# Designing a nanobody against a Pseudomonas DUF2087 domain-containing protein

Target sequence: MNAITQQITQEQRRLAAVNRWFALYDDVERRRDCPSSHHEELLRQADEMDRLGLIDWREWRDLRRLADRGLLKAVAGADYHPCSRLLR

Starting nanobody, numbered sequentially: QLQLVESGGGLVQPGGSLRLSCEASGFTVSNSIMAWYRQAPGKQRELVAFIMPNGFTSYADSVKGRFTISRDNAKNTVYLQMNSLRPEDTAIYYCAKGDYVGDVIIYDYWGKGTPVTVSS

Co-folded model of the target and the binder:
């Protein structure tokens, strides 16, 4: 009964979305292999969370800054290599 | 082996301030997802604030602008600075450690809590 009828609250939605964002951010293999695609998805998710009101302006700015820093580290790293483009 | 010990709770008047501390042992707080939760009488435990290893912080809407989560890596301690306290902030406050289980974050280690009462 509780598992079927429980509604996700706005705070649970926010926590789930931020958790997904950081799970992606911490996916070091994906960032190393496809840094541009990884960065684009991090920005898209941050913008989506902002549009949905799940995060405020400061949080949105901070997530985008983290995404930018992640890209810069991946491009400057010794292990950087170009992403294989998949037709989507 | 993992322990979280909260302190700093107490009785305070409306408009007052308290700083809660959560001293961790058995792990490094700066490498972990750390959170404060609270549970008021007759209510479900609710998230108050969290801090990610990279320093990102987030707050429940009800406490934004009044509460600040921070950490001191040298003391392996997480803080919750609570300003402009209101009676509805009355609760037992819990420190929690989050971990990745696959690509999901689970809070699976909790302190015993520190009570905060805001009353005239």
């Amino acid at each position: 009964m509780n598992a079927i009828t429980q509604q996700i609250t706005q705070e649970q939605r926010r926590l789930a979305a931020v958790n997904r964002w950081f799970a992606l951010y911490d996916d070091v293999e994906r960032r190393r292999d496809c840094p541009s695609s990884h960065h684009e998805e991090l920005l898209r998710q941050a913008d989506e969370m902002d549009r949905l009101g799940l995060i405020d302006w400061r949080e949105w700015r901070d997530l985008r800054r983290l995404a930018d820093r992640g890209l810069l580290k991946a491009v400057a790293g010794a292990d950087y290599h170009p992403c294989s483009r998949l037709l989507r | 082996q993992l322990q979280l010990v909260e302190s700093g709770g107490g009785l305070v008047q409306p408009g007052g301030s308290l700083r809660l501390s959560c001293e961790a042992s058995g792990f490094t707080v700066s490498n972990s997802i750390m959170a404060w939760y609270r549970q008021a009488p007759g209510k479900q435990r609710e998230l108050v604030a969290f801090i990610m290893p990279n320093g990102f912080t987030s707050y429940a809407d009800s406490v934004k602008g009044r509460f600040t989560i921070s950490r001191d890596n040298a003391k392996n301690t997480v803080y919750l600075q609570m300003n402009s306290l209101r009676p509805e902030d009355t609760a037992i406050y819990y420190c929690a450690k989050g971990d990745y289980v696959g690509d999901v974050i689970i809070y699976d280690y909790w302190g015993k809590g520190t009570p905060v009462t805001v009353s005239s």

All structures and mutation effects here come from computation rather than experiment.

## Y100M

What happens when methionine replaces the binder's Tyr100 in CDR3? The design scores below the starting sequence, which remains the parent. Tyr100 only grazes target Phe22, Ala23 and Asp26, whereas Met100 rests against target Asn19. Binder Met52 and Tyr107 gain contacts too, but Thr57 loses its backbone hydrogen bond to target Arg58, which may offset the gains.

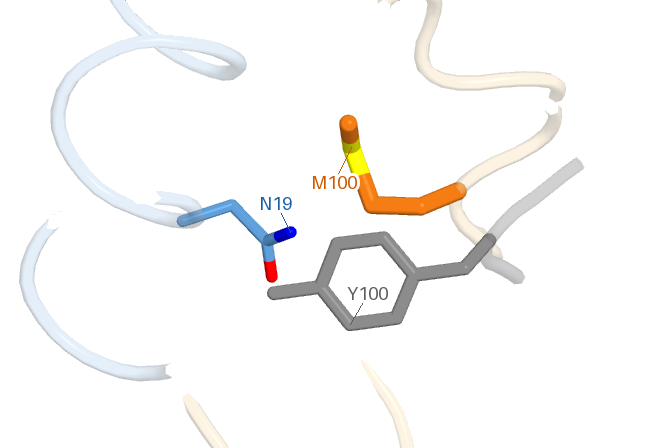
Y100M beside Asn19, with the old side chain gray, the new one orange and target residues blue. These views use one predicted model apiece and draw its polar contacts as dashes; the description keeps to bonds found in a majority of the models.

## T57P/I105V

How does the binder fare with proline at CDR2 position 57 and valine at CDR3 position 105? The pair is strongly disfavored by the calculation and is dropped. In the parent sequence, Thr57 hydrogen-bonds to target Arg58 and Ile105 touches target Asn19. The variant cannot be placed reliably on the target. Proline may distort the backbone, but its effect is not isolated.

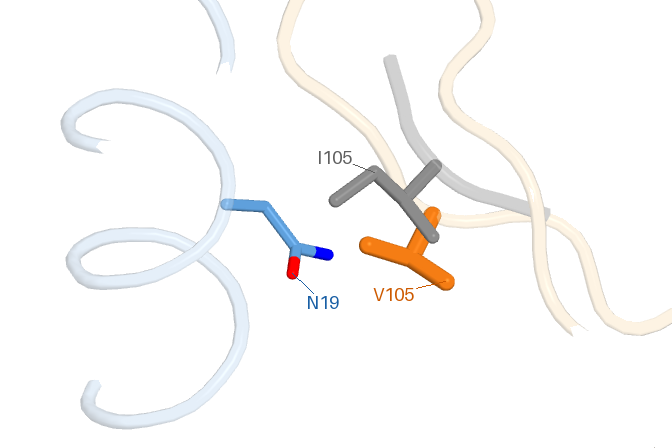
I105V near target Asn19, overlaid on the parent's pose.

## M52T

What does threonine do in place of Met52 in CDR2? It is expected to reduce affinity, so methionine stays. Met52 lies against target Phe22, while the shorter threonine hardly reaches the ring, suggesting that reach matters here.

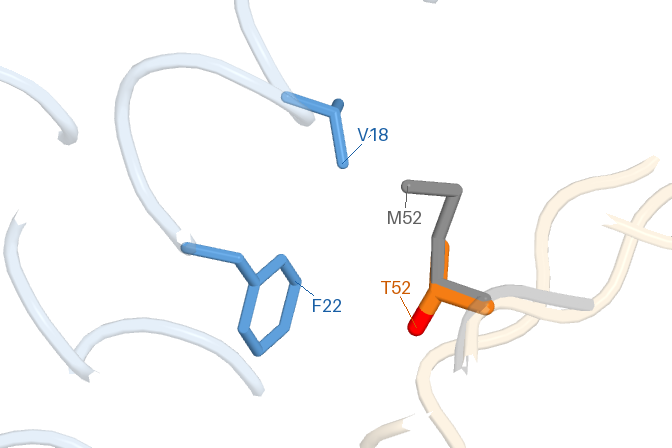
M52T beside target Val18 and Phe22.

## P53K/N54H/I105V

What if Lys53 and His54 enter CDR2 alongside Val105 in CDR3? This design is expected to be a stronger binder and becomes the parent sequence. Pro53 has no stable partner, but Lys53 forms a salt bridge with target Asp26. Asn54 touches target Phe22 and Leu66, whereas His54 meets Phe22 and Tyr25 and hydrogen-bonds to Asp26.

Val105 keeps isoleucine's contact with target Asn19, to which binder Asp103 gains a backbone hydrogen bond. Giving the acidic Asp26 two partners plausibly helps, though no single mutation can take the credit.

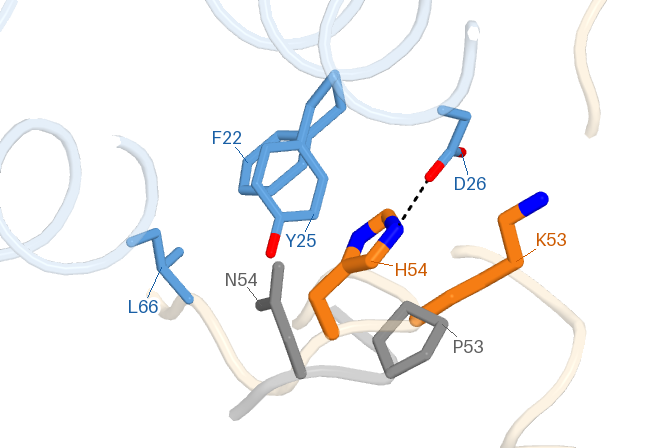
P53K and N54H with target Phe22, Tyr25, Asp26 and Leu66.

## F56L

How does leucine compare with Phe56 in CDR2? It is predicted to be very harmful and is rejected. Phe56 nestles among target Val18, Phe22, Glu59, Asp62 and Leu63, and leucine keeps all but Asp62. Despite new hydrogen bonds to target Glu11 and Gln12, the binder loses its Lys53 salt bridge and some packing by Phe50 and His54. The broad ring may hold CDR2 in position.

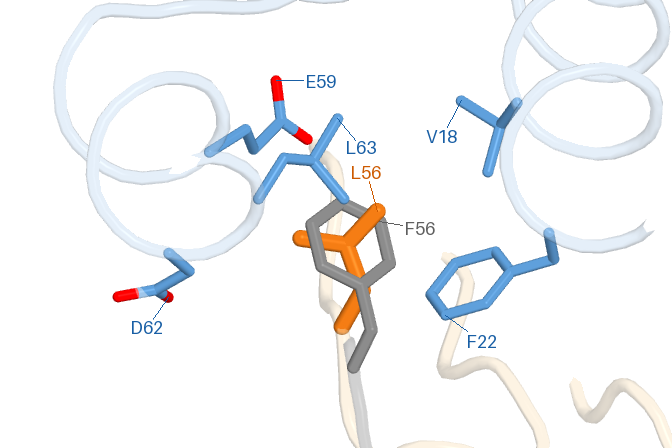
F56L among target Val18, Phe22, Glu59, Asp62 and Leu63.

## K53Y/T57Y/V104N

What follows from tyrosines at binder positions 53 and 57, with asparagine at 104? The design scores far below the parent sequence and is discarded. Tyr53 trades the salt bridge to target Asp26 for a hydrogen bond. Tyr57 meets target Arg58 through its side chain, replacing a backbone bond, and Asn104 loses valine's faint contact with target Asn19. Removing the positive charge may contribute, as may binder Phe56 losing target Asp62.

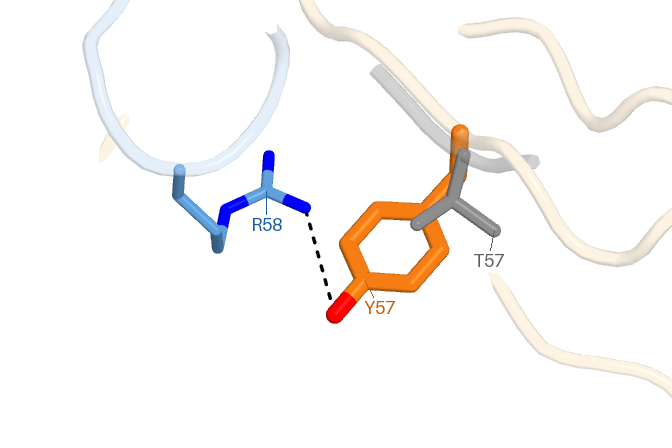
T57Y beside target Arg58.

## H54D/D103S

How do aspartate at 54 and serine at 103 affect the binder? They are expected to reduce affinity sharply, and neither is kept. Asp54 still touches target Phe22 but loses Tyr25, and sets a negative charge beside target Asp26, where histidine offers a hydrogen bond. The binder's Lys53 salt bridge also disappears, consistent with repulsion. Ser103, meanwhile, gives up the backbone bond to target Asn19.

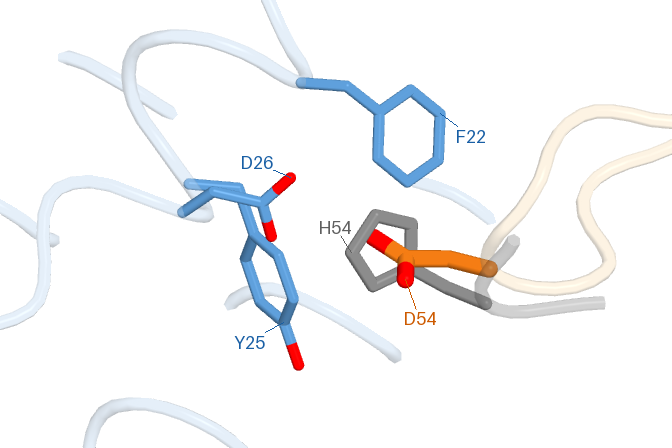
H54D with target Phe22, Tyr25 and Asp26.

## V105L

Does leucine in place of binder Val105 make a difference? It is predicted to be harmless but no better, so valine stays. Leu105 reaches target Leu15 as well as Asn19, while binder Asp103 loses its backbone bond to Asn19. These changes may cancel.

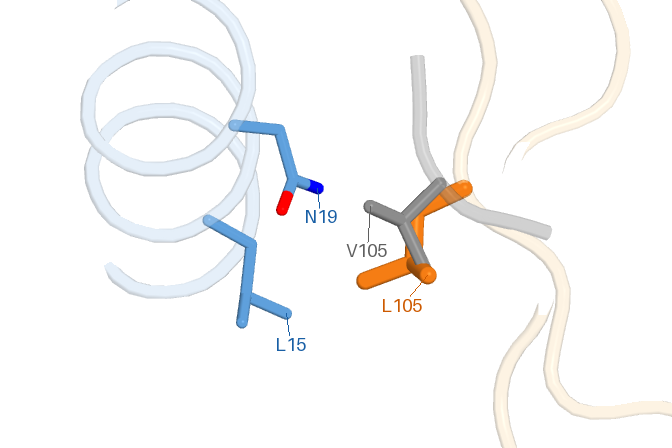
V105L beside target Leu15 and Asn19.

## M52E/Y59K/Y100N

What comes of giving the binder Glu52, Lys59 and Asn100? The combination is disfavored by the calculation and set aside. Glu52 retains target Phe22 but loses methionine's contact with Val18, and a charge probably suits this hydrophobic patch poorly. Lys59 preserves the backbone bond to target Arg14, and Asn100 replaces packing against target Asn19 with a hydrogen bond. Their separate effects are unknown.

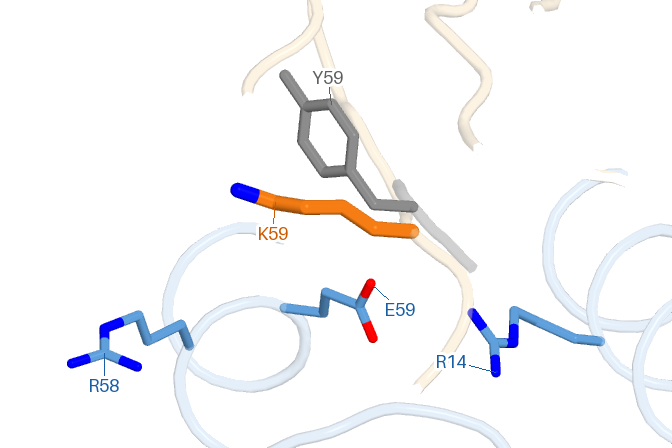
Y59K with target Arg14, Arg58 and Glu59.

## F56H/T57V

What if CDR2 carries histidine at 56 and valine at 57? The design is expected to be a much weaker binder and goes no further. No dependable complex emerges, so its contacts are unknown. Polar histidine may substitute poorly for Phe56 against target Val18, Phe22 and Leu63, though replacing Thr57, whose backbone bonds to target Arg58, could also matter.

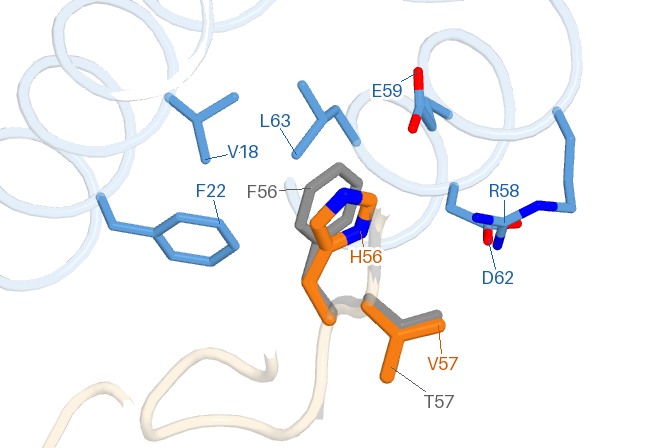
F56H/T57V overlaid on the parent's pose, near target Val18, Phe22, Arg58 and Leu63.

## K53T/Y100I

How does the binder respond to threonine at 53 and isoleucine at 100? The pair is predicted to be harmful, leaving the parent sequence unchanged. Ile100 touches target Asn19, as tyrosine does, but Thr53 finds no lasting partner. The missing salt bridge to target Asp26 is a likely cost, and binder Phe50 and Phe56 also lose some packing.

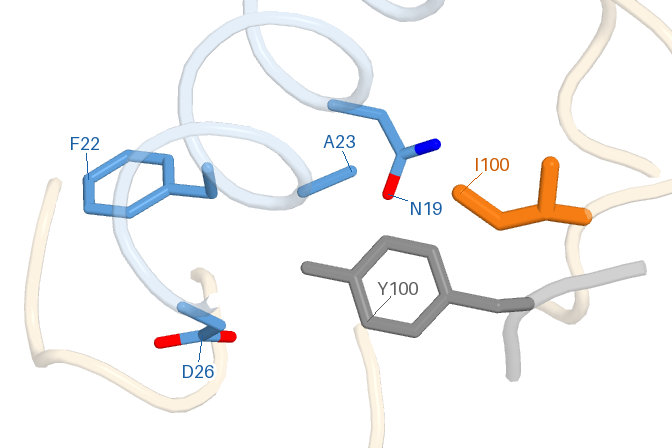
Y100I with target Asn19, Phe22, Ala23 and Asp26.

## Y100S

What does serine alone do at binder position 100? It is expected to enhance affinity and joins the parent sequence. Where Tyr100 leans against target Asn19, Ser100 hydrogen-bonds to it, although binder Asp103 loses its own bond there. A small hydroxyl-bearing side chain seems to suit this amide better than a bulky one.

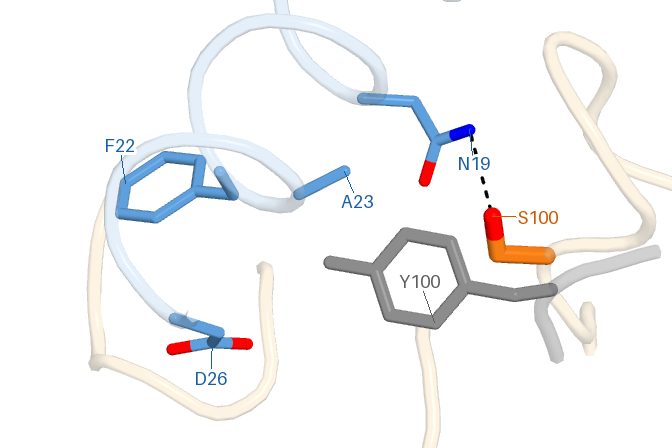
Y100S with target Asn19, Phe22, Ala23 and Asp26.

## G102V

What happens when Gly102 in CDR3 becomes valine? The design scores about level with the parent sequence, and glycine is retained. Gly102 only brushes target Asn19 and Val102 makes no consistent contact, so this position appears peripheral.

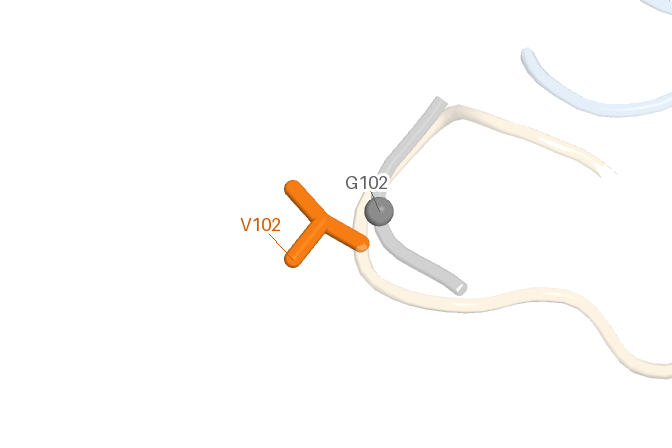
G102V, with no target residue near enough to draw.

## D99R/Y107F

How do arginine at 99 and phenylalanine at 107 fare in CDR3? They are favored by the calculation, and both enter the parent sequence. Neither Asp99 nor Arg99 steadily contacts the target, and Phe107 lies against target Leu15 just as tyrosine does. The contacts do not explain the gain.

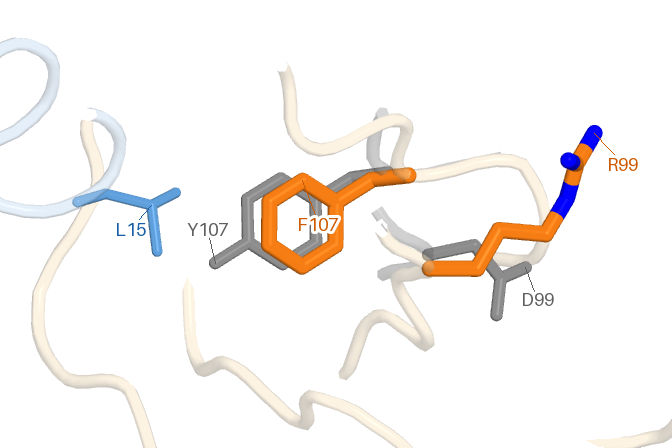
D99R and Y107F, shown with target Leu15.

## F50M/S58I/S100N

What is the effect of Met50, Ile58 and Asn100 together in the binder? The design scores far below the parent sequence and is not adopted. Met50 keeps target Leu15 but loses phenylalanine's contact with Val18. Ile58 exchanges serine's hydrogen bond to target Glu59 for packing against Arg14 and Val18. Asn100 scarcely touches target Asn19, to which Ser100 bonds. New backbone bonds from binder Gly102 and Asp103 to Asn19 apparently do not compensate.

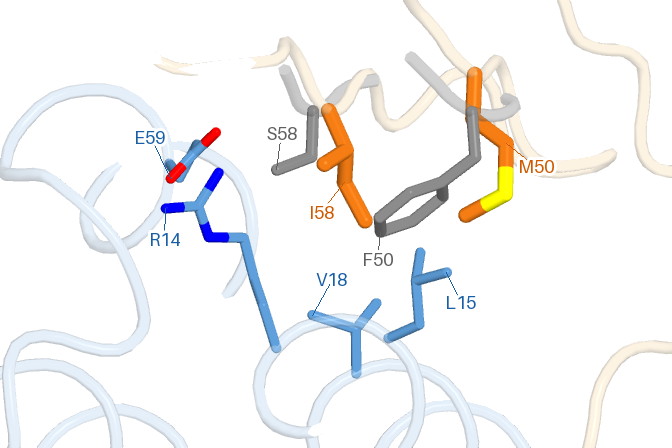
F50M and S58I with target Arg14, Leu15, Val18 and Glu59.

## V105M

How does methionine compare with valine at binder position 105? Predicted affinity is essentially unchanged, and valine remains. Both touch target Leu15 and Asn19, while elsewhere new hydrogen bonds accompany the loss of binder Asp61's salt bridge to target Arg14. The position seems to accept various hydrophobic side chains.

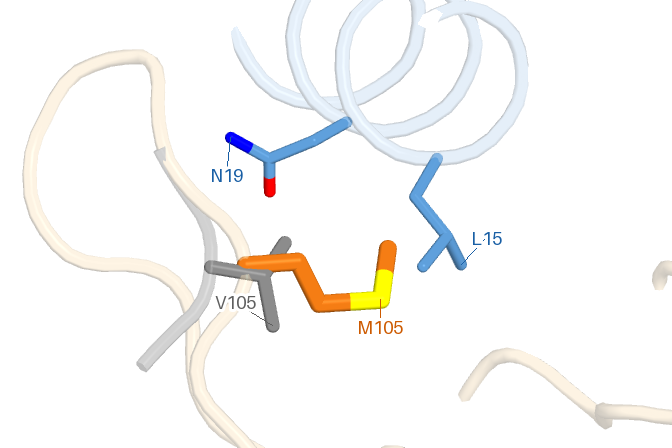
V105M beside target Leu15 and Asn19.

## F50H/F56S/S100A

What if the binder takes histidine at 50, serine at 56 and alanine at 100? These mutations are expected to reduce affinity greatly and are rejected. The model finds no reliable binding arrangement. Losing both phenyl rings around target Val18 probably matters, and alanine lacks serine's hydroxyl for target Asn19, but the effects cannot be separated.

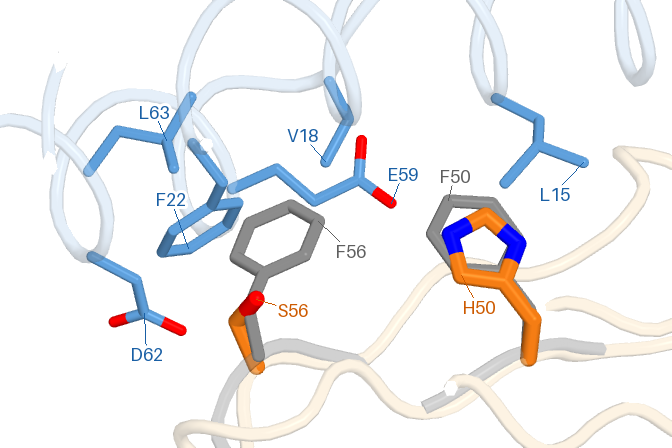
F50H and F56S overlaid on the parent's pose, near target Leu15, Val18, Phe22 and Leu63.

## What this target wants from a binder

The best design carries P53K/N54H/D99R/Y100S/I105V/Y107F and scores far above the start, with a confidently predicted interface.

Its sequence: QLQLVESGGGLVQPGGSLRLSCEASGFTVSNSIMAWYRQAPGKQRELVAFIMKHGFTSYADSVKGRFTISRDNAKNTVYLQMNSLRPEDTAIYYCAKGRSVGDVVIFDYWGKGTPVTVSS

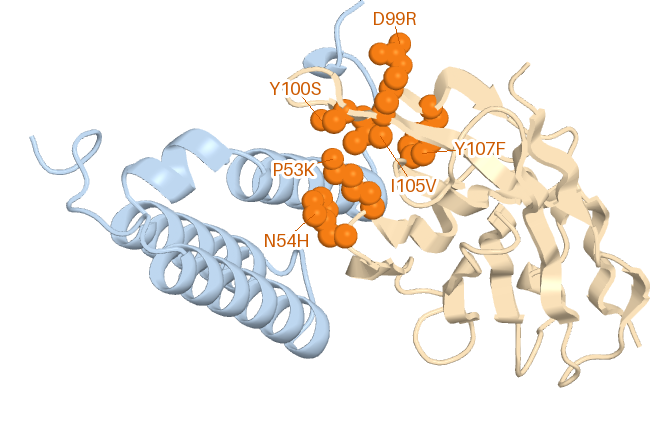
The final complex, with the target pale blue, the binder pale orange and mutated side chains as orange spheres.

The predictions favor hydrophobic cover for the target's helical Leu15, Val18, Phe22 and Leu63. CDR2 supplies most of it through aromatic Phe56 and Phe50 and the long Met52, joined by Phe107 and an aliphatic residue at 105 in CDR3.

Around that patch, they favor matched polar partners: binder Lys53 and His54 for target Asp26, Ser58 for target Glu59, and Ser100 for target Asn19. In the framework, Asp61 pairs with target Arg14, and Lys64 with target Asp56 and Glu59.

The calculations argue against shrinking binder Phe56 or Met52. From combined mutations, they also suggest avoiding acidic residues at 52 or 54, proline at 57, and loss of the positive charge at 53.